The starting design is a 70-residue minibinder modelled against a MoaD/ThiS family protein from a Candidatus Bathyarchaeota archaeon.

Target sequence: MNIELELLGALARIAGSRSIRIEVADNATVRDVLSMVRGMQRGIEEYIVLSENRVSNVIVLVDGRDIGVLDGVETKLRDGSKVTLIPVVHGG

Starting binder sequence: PIDFSKLSIEEAANLFGTLFKIYVELGGKDSVLLQRLKDLEAEMKKRIKEDPENKKIVNEILFEAFLEMQ

Predicted starting complex, target first:
Amino acid sequence: MNIELELLGALARIAGSRSIRIEVADNATVRDVLSMVRGMQRGIEEYIVLSENRVSNVIVLVDGRDIGVLDGVETKLRDGSKVTLIPVVHGG
Amino acid sequence: PIDFSKLSIEEAANLFGTLFKIYVELGGKDSVLLQRLKDLEAEMKKRIKEDPENKKIVNEILFEAFLEMQ
């Protein structure tokens, strides 16, 4: 399935785009997307600190809703889901 | 959990503006976004109490953010 990845702030700058379409497995979760994004480009991994059941340094939205009101990093995605990443680290 | 005390006052105000726009655009119903906004507000209020010059910084940033919503 296809996911629209929206990157804000420093993430957009590092990735070179504010919006990237990615293809994932049909039963992919937010965790799967975050893992893929962390490996996508050098410098992204410090903004996405992924542990067992949570993510740090970034706010994650699925279709505008914070994953905290969903199932966290285990939130299941659908074809055409929009995943938004908002970095919350200081830029200096 | 996100530690907003590590942000600069400018970063906290900018993040607040960004999240507020998203929160309002989706009908003002996301309880986690609301809690993040409340936590950012508390951090900004704390810093304004510690240094009143921060009020001017926060007001300028939020005024610009709210103008962009129109």
């Amino acid at each position: 399935m296809n996911i629209e990845l929206e990157l804000l702030g420093a993430l957009a700058r590092i990735a070179g785009s504010r919006s990237i379409r990615i293809e994932v497995a049909d039963n992919a979760t937010v965790r799967d997307v975050l893992s893929m994004v962390r490996g996508m480009q050098r410098g992204i991994e410090e903004y996405i600190v992924l542990s067992e059941n949570r993510v740090s340094n970034v706010i994650v939205l699925v279709d505008g809703r914070d994953i905290g009101v969903l199932d966290g990093v285990e939130t299941k995605l659908r074809d055409g889901s929009k995943v938004t990443l908002i970095p919350v680290v200081h830029g200096g | 959990p996100i530690d907003f005390s590590k942000l600069s006052i400018e970063e906290a105000a900018n993040l607040f503006g960004t999240l507020f726009k998203i929160y309002v655009e989706l009908g003002g119903k996301d309880s986690v976004l609301l809690q993040r906004l409340k936590d950012l507000e508390a951090e900004m209020k704390k810093r304004i109490k510690e240094d009143p010059e921060n009020k001017k910084i926060v007001n300028e940033i939020l005024f610009e953010a709210f103008l962009e919503m129109q």

The binder's first helix lies across the target's strands, with L19 against target I59, I22 against target L61 and L26 beside target G64. Binder I2, L7, E11 and L15 gather around the target's C-terminal tail, from V88 to G91. At the other end, binder D30, V32, L33 and R36 surround target D66, with D30 hydrogen bonding to its backbone and R36 forming a salt bridge.

All structures here are computed, so every effect on binding is a prediction rather than a measurement. Each candidate carries binder mutations made on the template, the best design up to that point.

Variant L26E behaves in the model as a greatly improved binder. Both side chains rest against target G64 from the first helix, so the contacts do not explain the gain. Plausibly, glutamate suits this polar loop, which includes target R65, better than a greasy leucine does. This candidate becomes the template.

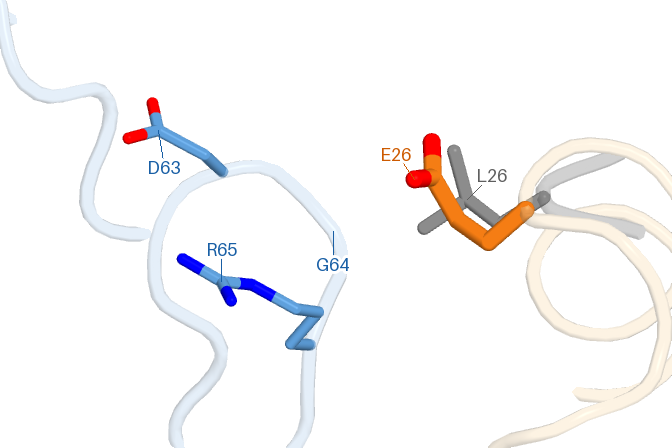
L26E beside target D63, G64 and R65, with the old side chain gray, the new one orange and target residues blue. In every panel, a dashed line is a polar contact in that particular model; the discussion ignores those that don't recur across predictions.

The combination of T18A, L19A and E26L presumably makes the binder far inferior to the template. The model cannot place it reliably on the target. The alanines shorten side chains that cover target I86 and I59, probably thinning the nonpolar contact along the first helix, while E26L undoes the previous gain. Their separate costs are unknown, and none is kept.

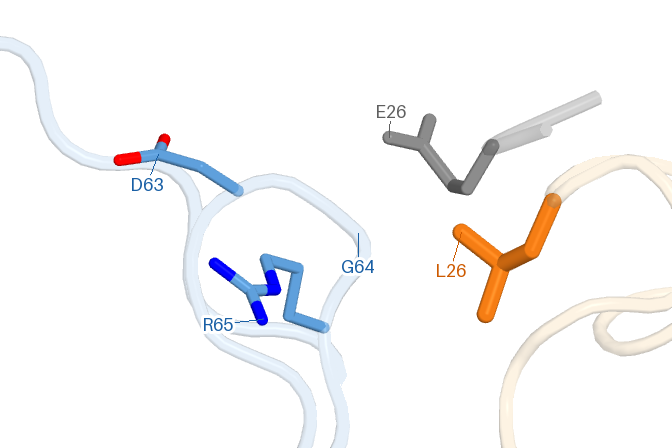
E26L with target D63, G64 and R65.

On this prediction, D30P would make binding much weaker. In the template, this loop aspartate hydrogen bonds to the backbone of target D66 and leans on target V69, whereas the candidate has no well-defined binding position. Proline has no carboxylate to accept the bond and restricts the backbone between the helices, and either effect could be responsible. D30 stays.

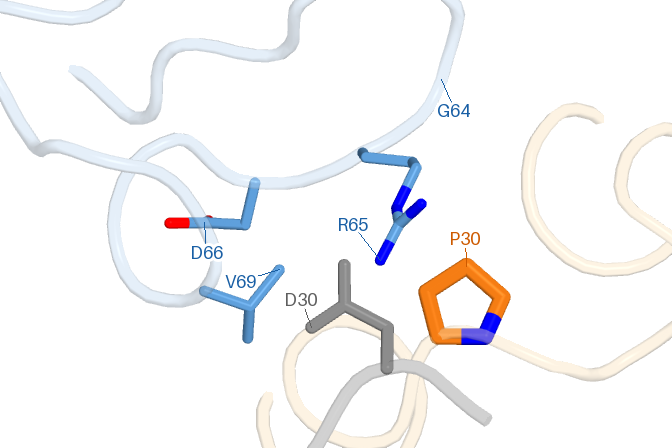
D30P with target G64, R65, D66 and V69.

It would seem that I2V, D3R, K6E and S8G together leave predicted affinity far lower. The shorter V2 keeps target V88 but loses target I59, and R3 only grazes V88. Binder positions 6 and 8 give up their light touch on target H90, and the unchanged E11 loses target H90 and its hydrogen bond to G91. The hold on the tail appears to loosen, and the candidate is dropped.

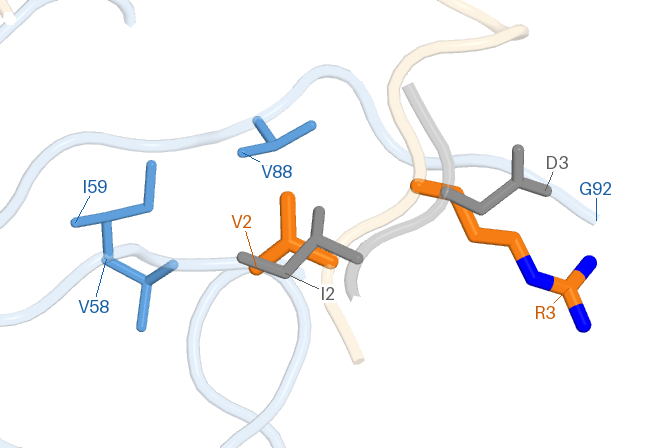
I2V and D3R with target V58, I59, V88 and G92.

Once I2Y, L7A, S31T and L33S are introduced, the binder is expected to bind much more weakly. Y2 retains target V88 but not I59, A7 no longer reaches target V88 or V89, and S33 merely brushes target L61 and D66. T31 skims target V69 as serine does.

Binder L15 settles closer to target I59 and I86, but L19 loses I59 and E11 loses its bond to target G91. Shrinking leucines at both ends of the interface is a plausible cause, though not an isolated one. The template stands.

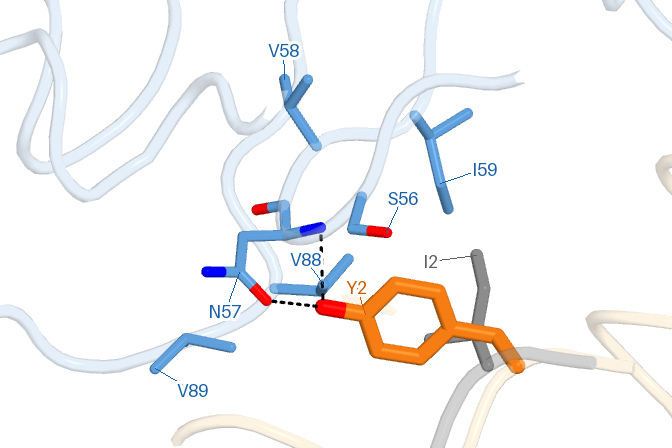
I2Y with target S56, N57, V58, I59, V88 and V89.

The variant carrying S8A, E11L, L33F and R36K behaves computationally as a severely compromised binder. No dependable complex emerges. Leucine cannot make the hydrogen bonds that E11 forms with target H90 and G91, and binder position 8, near H90, loses its hydroxyl. Beside target D66, phenylalanine adds bulk, and lysine keeps the charge but may not reproduce arginine's salt bridge geometry. All are discarded.

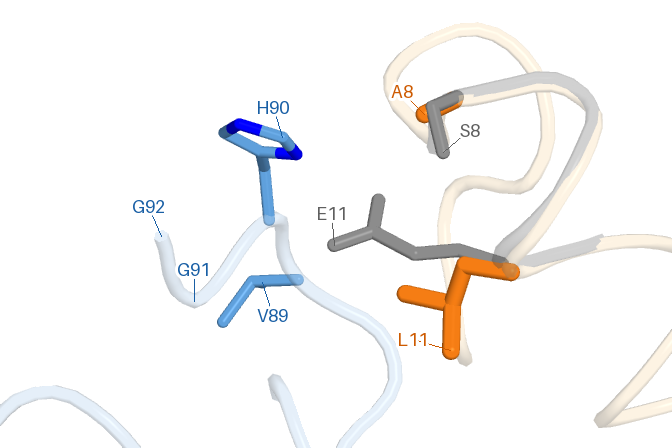
E11L and S8A, laid onto the template's pose, with target V89, H90, G91 and G92.

For binding the target, L15F presumably makes the design far inferior to the template. L15 sits in light contact with target I59, I86 and V88, which might suggest room to grow, yet the candidate's placement becomes uncertain. A rigid ring probably fits this space poorly even though it is nonpolar. Leucine is retained.

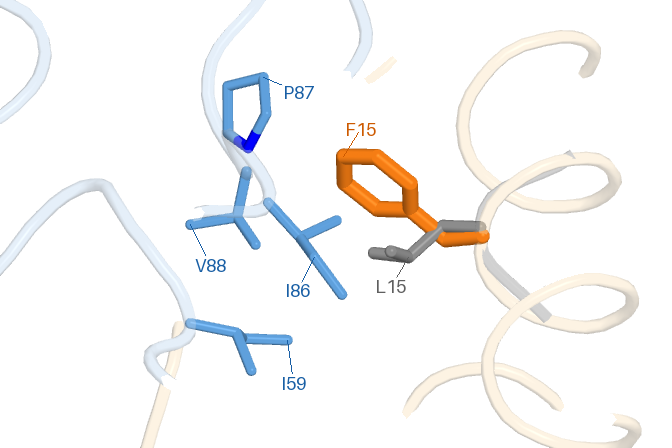
L15F, laid onto the template's pose, with target I59, I86, P87 and V88.

As predicted here, L7D, E26A, D30S and V32F would together weaken binding greatly. The model finds no convincing arrangement. L7D puts a charge against target V88 and V89, E26A removes the favored glutamate, and S30 may be too short to bond to the backbone of target D66. F32 may also crowd target D66, G68 and V69. Any of these could contribute, and the template is unchanged.

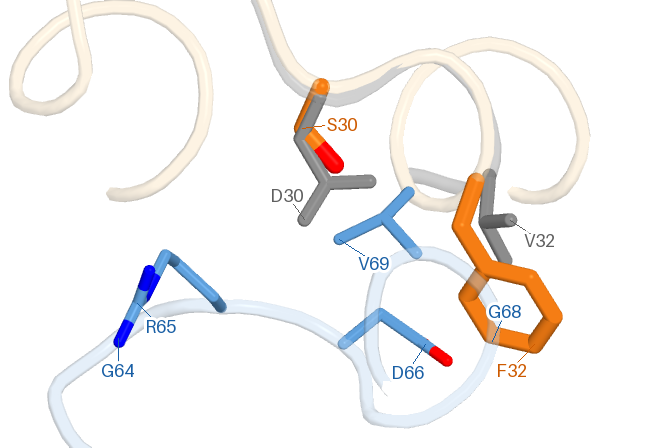
V32F and D30S, laid onto the template's pose, with target G64, R65, D66 and V69.

The set L15I, E26V and D30S would seem to leave computed affinity much lower. Again the binder lacks a reliable placement. Isoleucine keeps leucine's size but branches nearer the backbone, changing the shape offered to target I59, I86 and V88. The other mutations remove both carboxylates facing the target's G64 to D66 loop, so shape alone cannot be blamed. None carries forward.

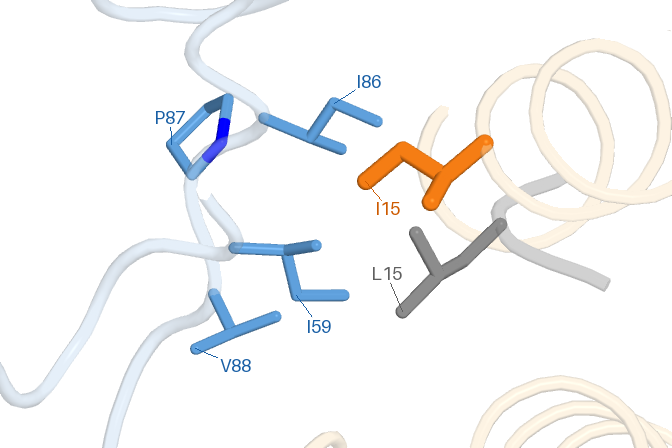
L15I with target I59, I86, P87 and V88.

With K6G, I22Y and S31K introduced, the design becomes a tighter binder in the model. Y22 keeps the contact with target L61, extends to target I86 and hydrogen bonds to target E6. Tyrosine appears well matched here, with a ring for the nonpolar strand surface and a hydroxyl for the nearby acid.

Binder G6 trades a glancing contact with target H90 for a backbone-to-backbone hydrogen bond with target G91, while K31 still only skims target V69. The gain belongs to the set, which becomes the template.

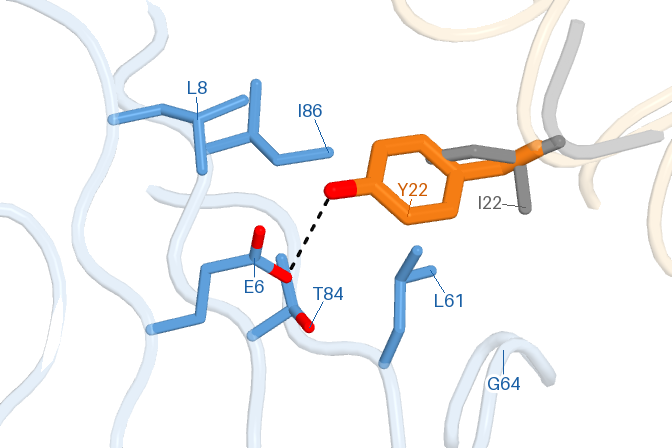
I22Y with target E6, L8, L61, G64, T84 and I86.

The variant with I2V, L15Y and K31R behaves as a badly compromised binder in the prediction. Its position on the target is unresolved. Valine shortens the side chain spanning target I59 and V88, and K31R conserves charge at the fringe, near target V69. Since phenylalanine alone is poorly tolerated at binder position 15, the similar ring of Y15 is the leading suspect. The template is kept.

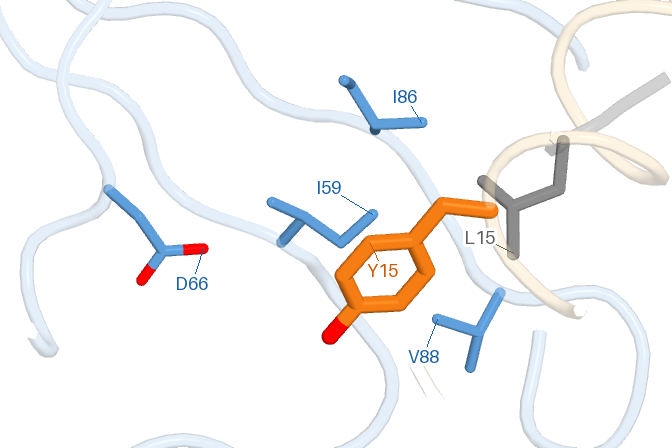
L15Y with target I59, D66, I86 and V88.

Together, S8E, D30N and V32I presumably make the binder far inferior to the template. No trustworthy complex is obtained. E8 adds charge where serine brushes target G91, and I32 adds a methyl group near target D66, G68 and V69. Asparagine preserves the size of D30 but not its charge, which may weaken the bond to the target D66 backbone. The effects are not separated, and the candidate is set aside.

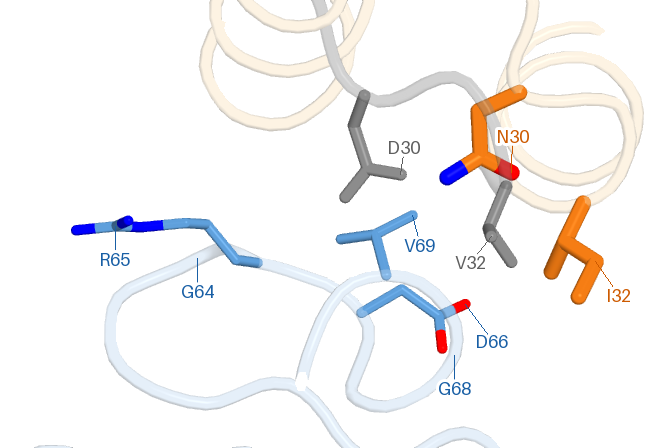
V32I and D30N with target G64, R65, D66, G68 and V69.

On this prediction, T18I, Y22Q, V32L and E41F would make binding far weaker. The model does not settle on a bound arrangement. Glutamine might still bond to target E6, but lacks the ring that covers target L61 and I86. I18 and L32 enlarge side chains already touching target I86 and the D66 to V69 stretch, respectively, while binder E41 has no consistent contact to lose. No single cause is established, and none of the mutations is adopted.

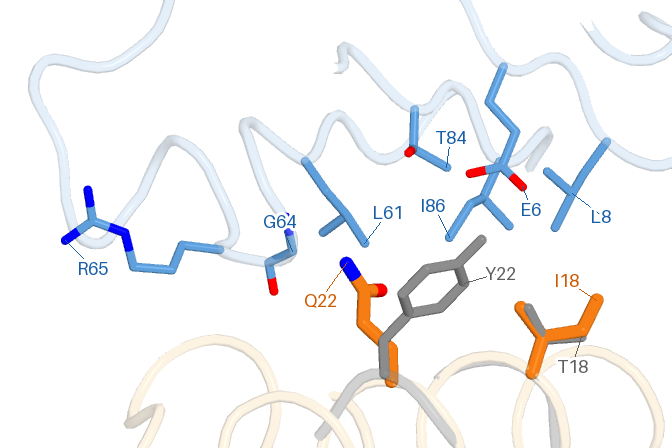
Y22Q and T18I, laid onto the template's pose, with target E6, L8, L61, G64, R65, T84 and I86.

It would seem that E11F, A12L, E25K and V32I leave predicted affinity higher. In this template E11 lies against target V89 without its earlier hydrogen bonds, and F11 instead meets target V88, a reasonable partner for an aromatic ring. Meanwhile, binder L7 loses V88 and I2 loses target I59.

I32 keeps valine's contacts with target D66, G68 and V69. Binder positions 12 and 25 make no lasting contact before or after, so any effect from them is probably indirect. The whole set enters the template.

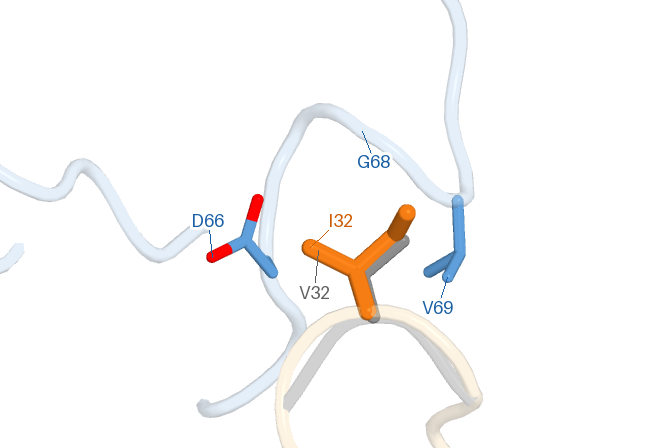
V32I with target D66, G68 and V69.

Once L15E, D30N and I32D are introduced, the design is expected to be a much weaker binder. It cannot be positioned with any certainty. E15 brings a charge to nonpolar target V88, and D32 replaces a hydrophobic contact with an acid beside target D66, inviting repulsion. N30 again neutralizes the loop aspartate. Each is a plausible liability, and the template remains.

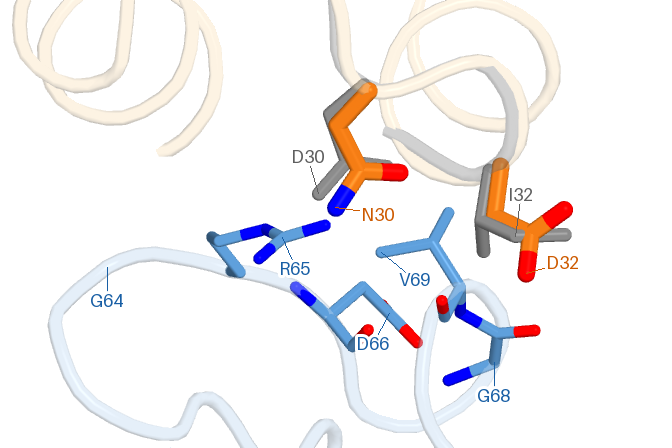
I32D and D30N, laid onto the template's pose, with target G64, R65, D66, G68 and V69.

Variant I32V behaves in the model as a binder roughly equivalent to the template. Valine touches the same target D66, G68 and V69, and binder E26 gains a contact with target R65. The extra methyl group thus seems to matter little, suggesting that the earlier gain comes from among E11F, A12L and E25K. I32 is kept.

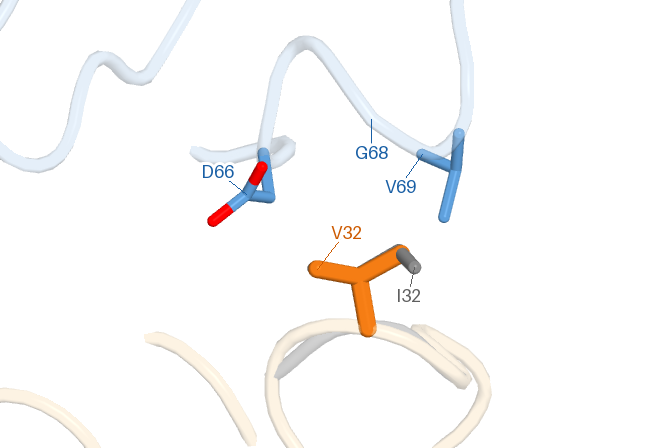
I32V with target D66, G68 and V69.

The best design carries K6G, E11F, A12L, I22Y, E25K, L26E, S31K and V32I. It is predicted to bind far better than the start, with a confidently modelled interface.

Final binder sequence: PIDFSGLSIEFLANLFGTLFKYYVKEGGKDKILLQRLKDLEAEMKKRIKEDPENKKIVNEILFEAFLEMQ

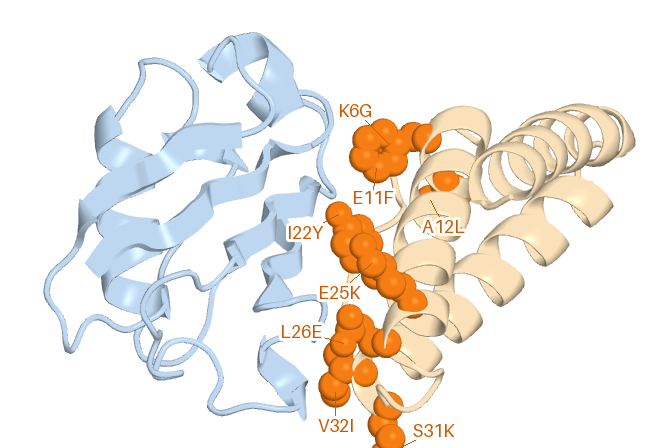
The final complex, with the target pale blue, the binder pale orange and side chains that differ from the start as orange spheres.

For this target, the predictions favor nonpolar cover over its strands and the start of its tail. Binder I2, L7, F11 and L15 meet target V88 and V89, and L19 covers target I59. Binder Y22 combines contact with target L61 and I86 with a hydrogen bond to target E6, although it, like F11, is supported only as part of a set.

Along the target's G64 to V69 stretch, the predictions favor glutamate at binder position 26, aspartate at 30 for the target D66 backbone, and valine or isoleucine at 32. Binder L33 and the R36 salt bridge complete the hold on D66.

The clearest things to avoid, each tested alone, are phenylalanine at binder position 15, leucine at 26 and proline at 30. Every candidate that replaces L15 or D30 is predicted to bind far worse. Combined mutations also caution, less directly, against shrinking the interface leucines, adding acids at binder positions 7 or 32, and going beyond valine or isoleucine at 32.